The target was primosomal replication protein N from Burkholderiales.

Target sequence: MNELKVVASIAEKSALRYTPAGIPIATAVLMHYSKQEQASTQRQVEFEITAIAAGTISKRFLEIQLGVTMLFTGFLARKNRNSKSLVFHITDFQENEFETPLLD

Starting nanobody, numbered sequentially: EVQLVESGGGLVQAGGSLRLSCAASGFLVKYFIVDWYRQAPGKQRVVVASILPDGDTNYSNSVKGRFTISRDNAKNTVYLQMNSLKPEDTAVYYCAASRADLGSEESYYWGQGTQVTVSS

Backbone model:
């Protein structure tokens, strides 16, 4: 299984481009910030990741204003066959509704 | 090694049906945009259907309502169900797979094609 859920905002986004088959593609840089616990230590976690949205979702994706936080769902893949760099392929997104588990 | 292998082509009477298969190896089709193209004799290769990783599908106007693209992730195979076939559907059918990558070196993988012939 390769599924990633990331709460992030859009730091940069591109205009649409199209595949030879006419599929619209949007590209963006997502910014993530959180505090995480690892080995009983609190850590600030921040990173940028390149993201791609393809098809019908790409047009909806480009309507998101820069800096607005969303919950993105998708999968990771290499940028190309010879790269160790990863790209986040977005398959869905929704408003990040804050839901605090009472038992955590 | 990446491979796409089309199968299921053949001779069929007008009004008939065929199901093409595009079996992939070396990558998982669920993470790729997979297209079906066709090339009629003396014509350029044109797209007829596409399926995206999220399941979104697209069809050319000439095949809407008659053709259905689908994917079986367990078999790593993409299908093209072709119903109500017409002589003008006669062509070599190709599957192609691509990633929607930034900085794209055009990394389309192509199959060898399968012949579909629709007689009147």

All structures and outcomes here were computed, and no affinity measurement supports them.

The first variant changed the binder's Asp56 to Asn in CDR2, where the aspartate had hydrogen-bonded to both the backbone and side chain of target Thr56. It was predicted to bind worse than the starting design. No reliable pose emerged, but the two side chains are similar in shape, so the loss of the carboxylate probably mattered.

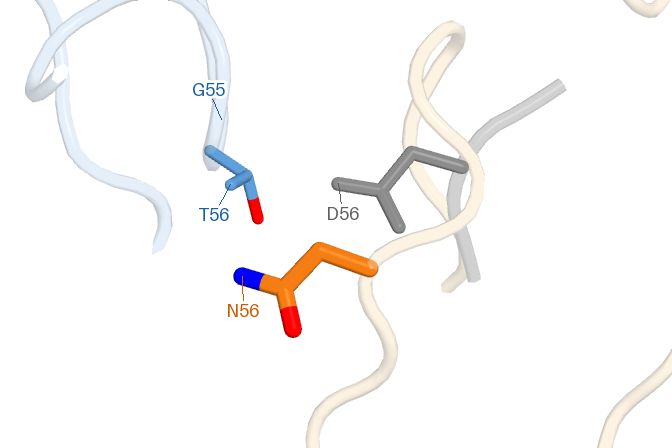
Asp56 to Asn beside target Gly55 and Thr56, with the old side chain gray, the new one orange and target residues blue. The close-ups each come from a single predicted structure, whose polar contacts are dashed; only those that persist from model to model count as bonds in the text.

Three CDR3 mutations came together: Arg99 to Lys, Ser104 to Ile and Ser107 to Glu. Arg99 had hydrogen-bonded to the backbone of target Arg78, while the serines grazed target Arg17 and Arg81, respectively. Predicted affinity decreased. The complex was too uncertain to suggest which mutation was responsible.

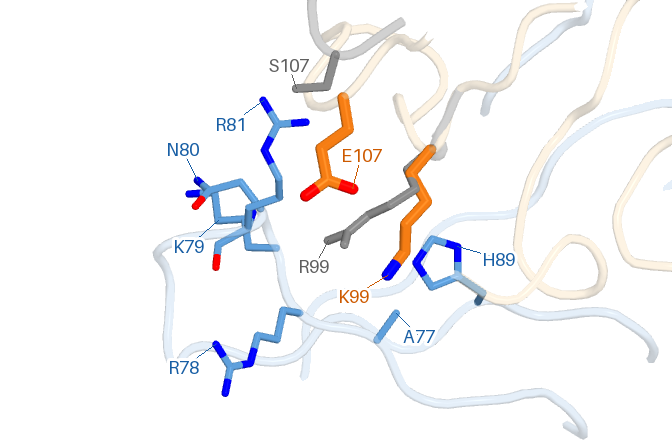
Arg99 to Lys and Ser107 to Glu, overlaid on the earlier pose near target Arg78 and Arg81.

The next variant combined Asn58 to Asp in CDR2 with Asp101 to Thr and Tyr108 to Phe in CDR3. Asn58 had rested against target Ile23 and Tyr108 against target Pro20, while Asp101 lay loosely near target residues including Ile52 and Lys79. It came out behind in the prediction, with no dependable structure to explain why.

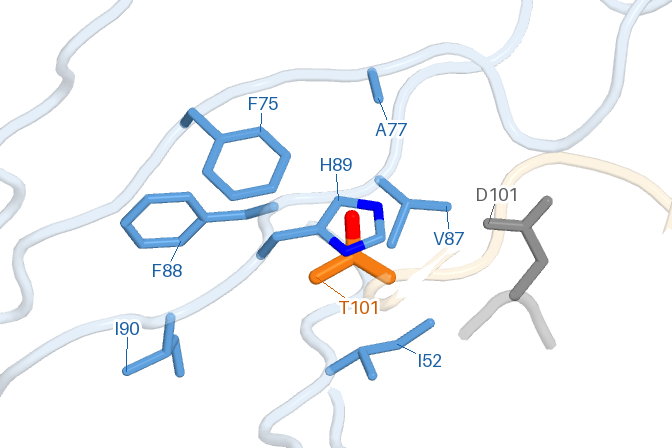
Asp101 to Thr, overlaid on the earlier pose near target Ile52, Val87 and His89.

Asp101 to Thr was also tried with Leu52 to Arg and Asp56 to Thr. In CDR2, Leu52 had contacted target Ile23 and Ala54, and Asp56 had bonded to target Thr56. By the model, this variant was less likely to bind. Its placement was uncertain, though a charge on a nonpolar patch and the missing carboxylate at position 56 were both plausible costs.

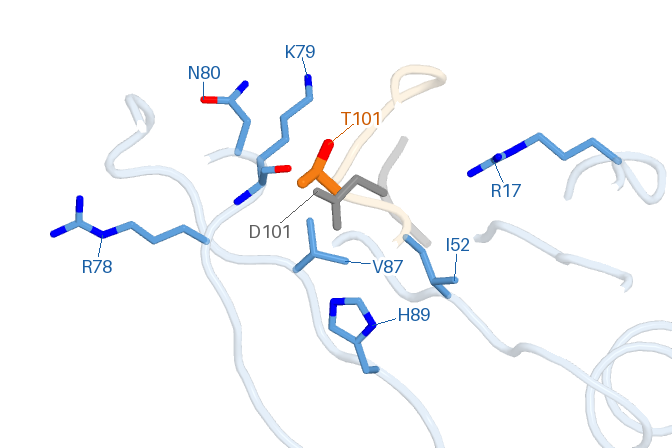
Asp101 to Thr, overlaid on the earlier pose near target Arg17, Ile52 and Lys79.

Another combination joined Ser50 to Val, Leu52 to Gly and Asp101 to Thr. Both CDR2 residues had leaned on target Ile23. The variant was predicted to bind worse and had no clear pose. Glycine may have left a gap where leucine sat, although that mutation was not isolated.

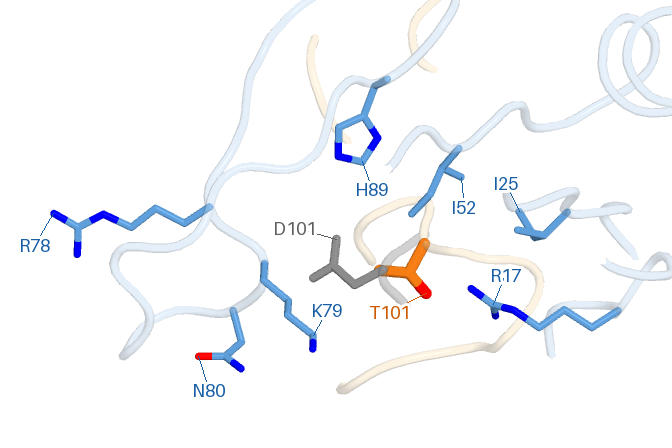
Asp101 to Thr, overlaid on the earlier pose near target Ile25, Ile52 and Lys79.

Ala100 to Phe enlarged a CDR3 residue that touched target Ile25. Predicted affinity fell. The new contacts could not be trusted, but the ring may have needed more room than the site offered.

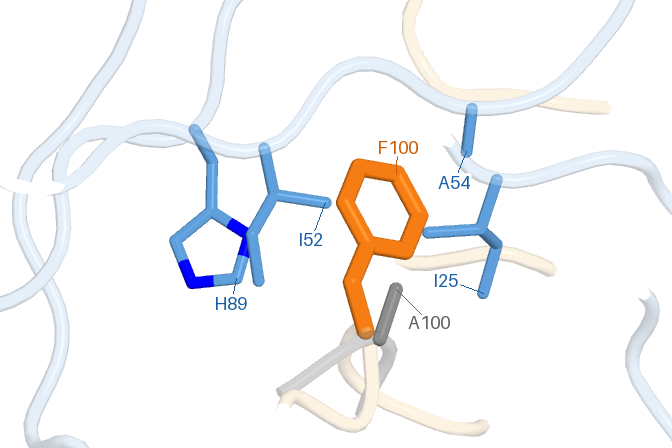
Ala100 to Phe among target Ile25, Ile52, Ala54 and His89.

Tyr108 to Leu replaced the ring lying against target Pro20. The variant came out behind in the prediction and could not be placed reliably. Aromatic faces pair well with proline rings, an interaction that leucine probably could not reproduce.

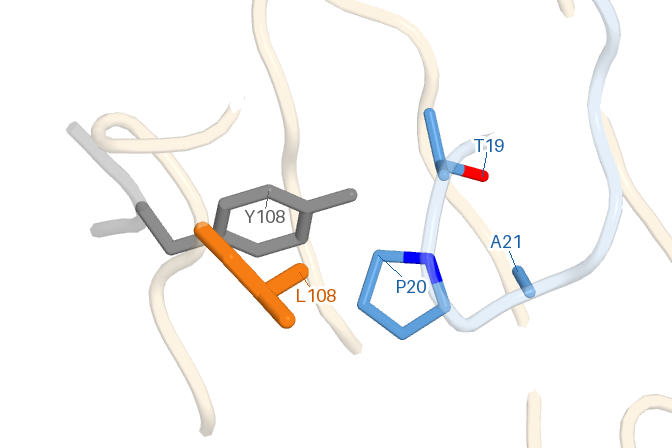
Tyr108 to Leu near target Thr19, Pro20 and Ala21.

Ser50 to Arg altered a small residue in contact with target Ile23. Binding became less likely, by the model. No firm pose was obtained; a long, charged side chain may have been hard to accommodate beside the isoleucine.

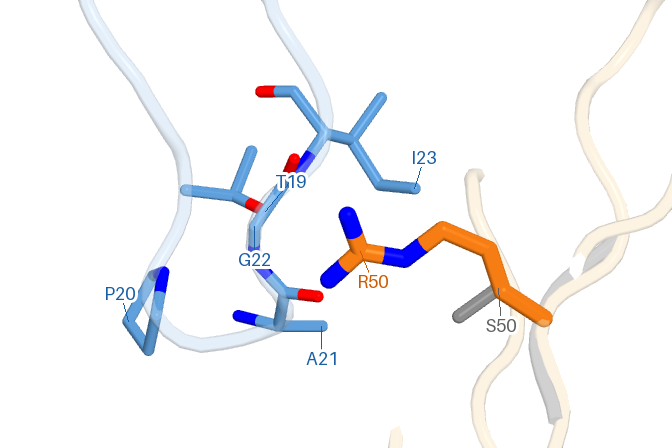
Ser50 to Arg, overlaid on the earlier pose near target Ala21, Gly22 and Ile23.

Asn58 to Tyr, Arg99 to Glu and Asp101 to Phe were made together. The old residues had supplied, respectively, contact with target Ile23, a bond to the target Arg78 backbone and light contacts around target Ile52. Predicted affinity decreased. With the geometry unresolved, the charge reversal could not be separated from the two added rings.

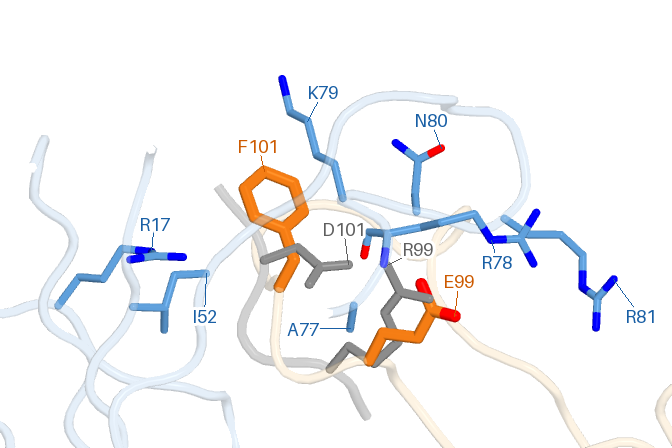
Asp101 to Phe and Arg99 to Glu near target Ile52, Arg78 and Arg81.

Asp101 to Tyr was made alone, where the aspartate had only brushed target Arg17, Ile52, Arg78, Lys79, Asn80 and His89. This variant was predicted to bind better and replaced the starting design as the incumbent. Tyr101 settled against target Ile52 and Lys79, and binder Leu102 reached target Arg17, although Arg99 lost its bond to the target Arg78 backbone. The ring probably covered nonpolar surface that aspartate had left bare.

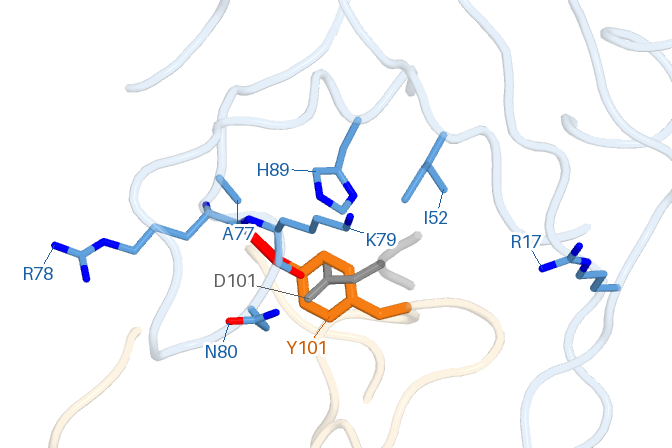
Asp101 to Tyr among target Arg17, Ile52, Lys79 and His89.

On that background came Asp56 to Glu, Ser98 to Ile and Leu102 to Glu. Asp56 had bonded to target Thr56; in CDR3, Ser98 had no lasting target contact and Leu102 touched target Arg17 and Ile25. Predicted affinity increased greatly, and all three mutations were carried forward. Glu56 kept the hydrogen bonds and also pressed against target Gly55 and Thr56. Glu102 met target Asn80, while Ile98 made no steady contact. Elsewhere, Asn58 touched target Ile23 and the Tyr101 backbone bonded to target Arg17. Longer reach at 56 and an acid near the target's basic residues may have helped, but no mutation could be credited alone.

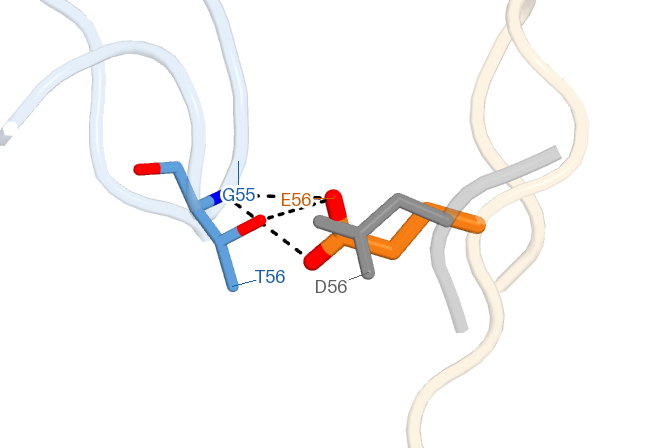
Asp56 to Glu beside target Gly55 and Thr56.

Leu52 to Ile shifted the branch point of the side chain resting on target Ile23 and Ala54. The variant came out far behind the new incumbent in the prediction. Ile52 of the binder kept only the Ile23 contact. Although Asn58 gained a bond to the target Ala21 backbone, binder Ile33, Asp54 and Tyr108 parted from target Ile23, Thr91 and Pro20, respectively. Branching nearer the backbone may have changed how the whole nanobody sat.

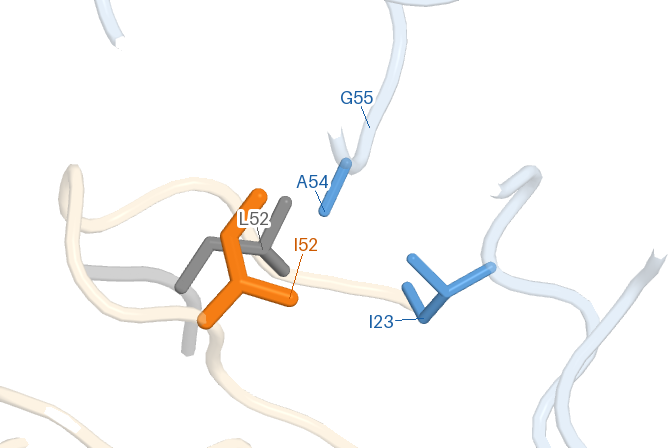
Leu52 to Ile near target Ile23, Ala54 and Gly55.

Tyr31 to Met in CDR1 accompanied Ala100 to Val and Ser104 to Phe. Tyr31 had lain against target Asn2 and Phe75, while Ala100 skimmed the target around Ile25 and Ser104 grazed target Pro20. This variant was much less likely to bind, by the model. Met31 kept only Phe75, and Tyr101 lost target Ile52. These losses may have outweighed new contacts, which included Val100 with target Ile25 and Phe104 with target Arg17.

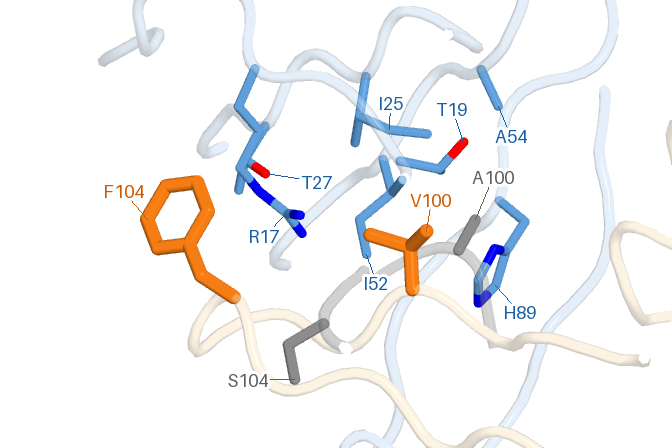
Ala100 to Val and Ser104 to Phe near target Arg17, Ile25 and Ile52.

Ser104 to Trp changed only the serine at the edge of target Pro20. It was predicted to bind worse. The tryptophan found no stable partner on the target, so its bulk apparently bought nothing, though the contacts did not explain the decline.

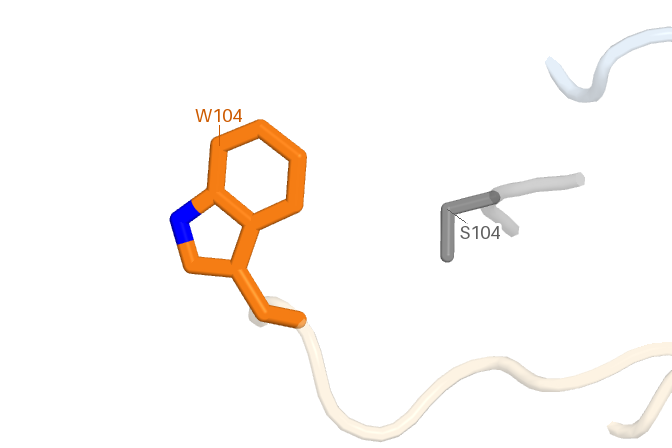
Ser104 to Trp, with the old binder overlaid on the new pose and no target residue close enough to draw.

Gly103 to Pro stiffened CDR3 where it passed lightly over target Arg17 through Pro20. Predicted affinity was essentially unchanged, and the incumbent stayed. Proline made contact with target Thr19, evidently with little net benefit.

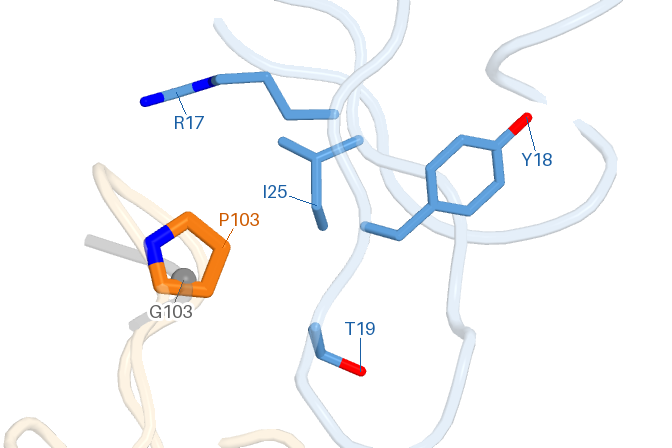
Gly103 to Pro near target Arg17, Tyr18 and Thr19.

Gly103 to Leu put a larger side chain at the same lightly engaged position. It came out about level in the prediction and was not retained. Leucine reached target Arg17, Thr19 and Ile25, but the bond from the Tyr101 backbone to Arg17 disappeared, perhaps cancelling the gain.

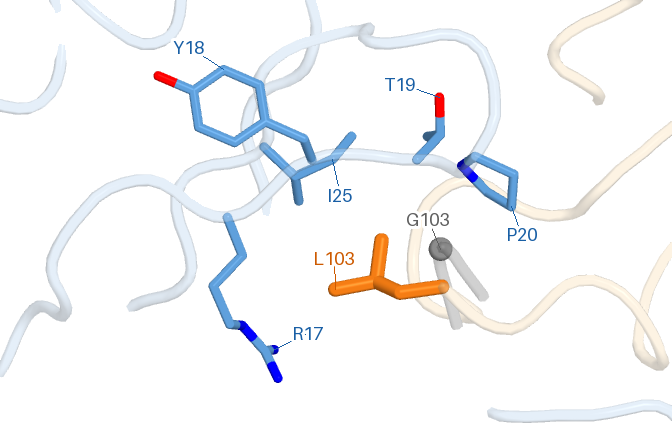
Gly103 to Leu near target Arg17, Thr19 and Ile25.

Tyr31 to Trp, Asn58 to Val and Tyr101 to Phe were combined. On the target, Tyr31 had touched Asn2 and Phe75, Asn58 had touched Ile23, and Tyr101 had met Ile52, Lys79 and Val87 while bonding to Arg17. Predicted affinity decreased sharply. All those contacts persisted, leaving the result unexplained, although both tyrosine hydroxyls were gone.

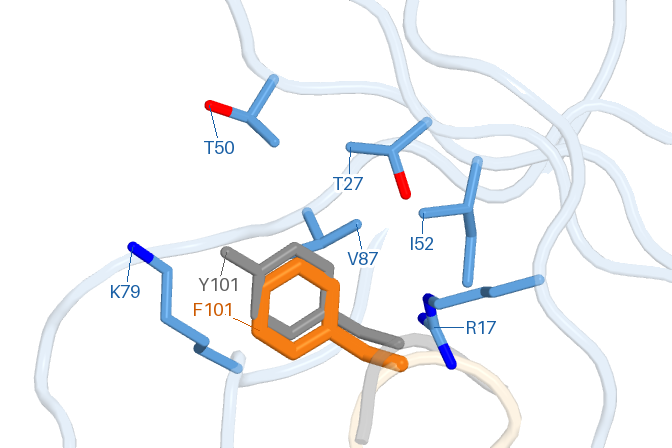
Tyr101 to Phe among target Arg17, Ile52, Lys79 and Val87.

Tyr31 to Phe removed just the hydroxyl from the ring beside target Asn2 and Phe75. The variant was predicted to bind far worse. Phenylalanine kept both partners, and binder Asp35 gained contact with target Ala21. The hydroxyl therefore seemed important, though no modelled hydrogen bond accounted for it.

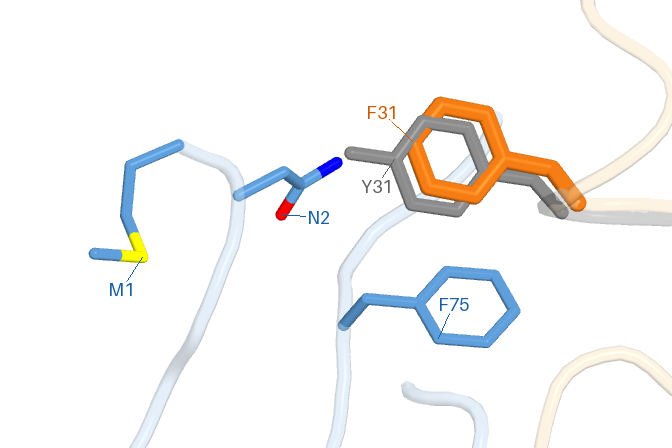
Tyr31 to Phe beside target Met1, Asn2 and Phe75.

Tyr31 to Ala reduced the same side chain to a methyl group. It came out far behind in the prediction. Alanine held neither target Asn2 nor Phe75, and binder Tyr109 separated from target Arg81, suggesting that the tyrosine had helped to seat the nanobody.

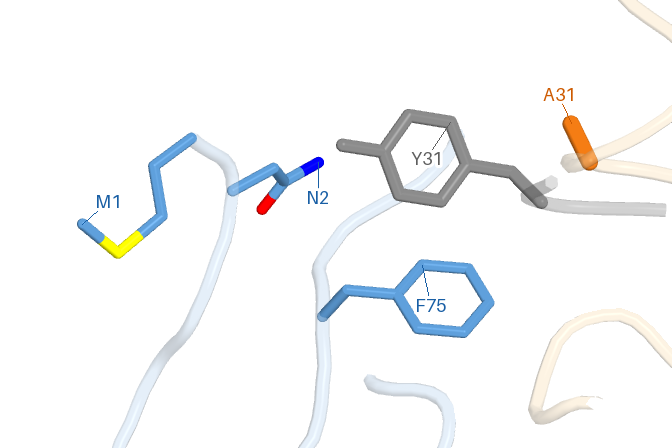
Tyr31 to Ala beside target Met1, Asn2 and Phe75.

The best design overall carried Asp56 to Glu, Ser98 to Ile, Asp101 to Tyr and Leu102 to Glu. It was predicted to bind far better than the start, with a confidently modelled interface.

Final sequence: EVQLVESGGGLVQAGGSLRLSCAASGFLVKYFIVDWYRQAPGKQRVVVASILPDGETNYSNSVKGRFTISRDNAKNTVYLQMNSLKPEDTAVYYCAAIRAYEGSEESYYWGQGTQVTVSS

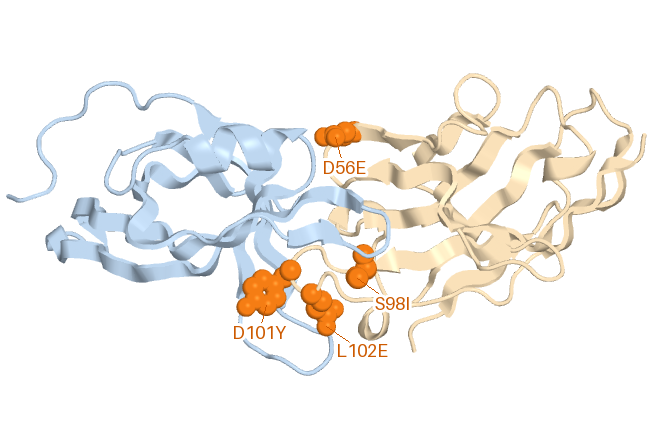
The final complex, with the target pale blue, the binder pale orange and the mutated side chains as orange spheres.

For this target, the predictions favored a binder with tyrosine at 31, against target Asn2 and Phe75, and at 101, against target Ile52, Lys79 and Val87. They also favored leucine at 52 over target Ile23 and Ala54, and a carboxylate at 56 facing target Thr56. Glu56 was best kept together with Ile98 and Glu102, since their effects were never separated. Around these positions, binder Ile33 and Asn58 met target Ile23, Tyr108 covered target Pro20, and Arg99 and Tyr109 lay along the target loop bearing Arg81.

The predictions argued against replacing Tyr31 or trading Tyr108 for leucine, and against arginine at 50, phenylalanine at 100 and tryptophan at 104. Position 103 tolerated proline or leucine, but their added contacts brought no predicted gain. Close chemical resemblance was no safeguard: Asp56 to Asn lowered predicted affinity, and Tyr31 to Phe and Leu52 to Ile lowered it greatly.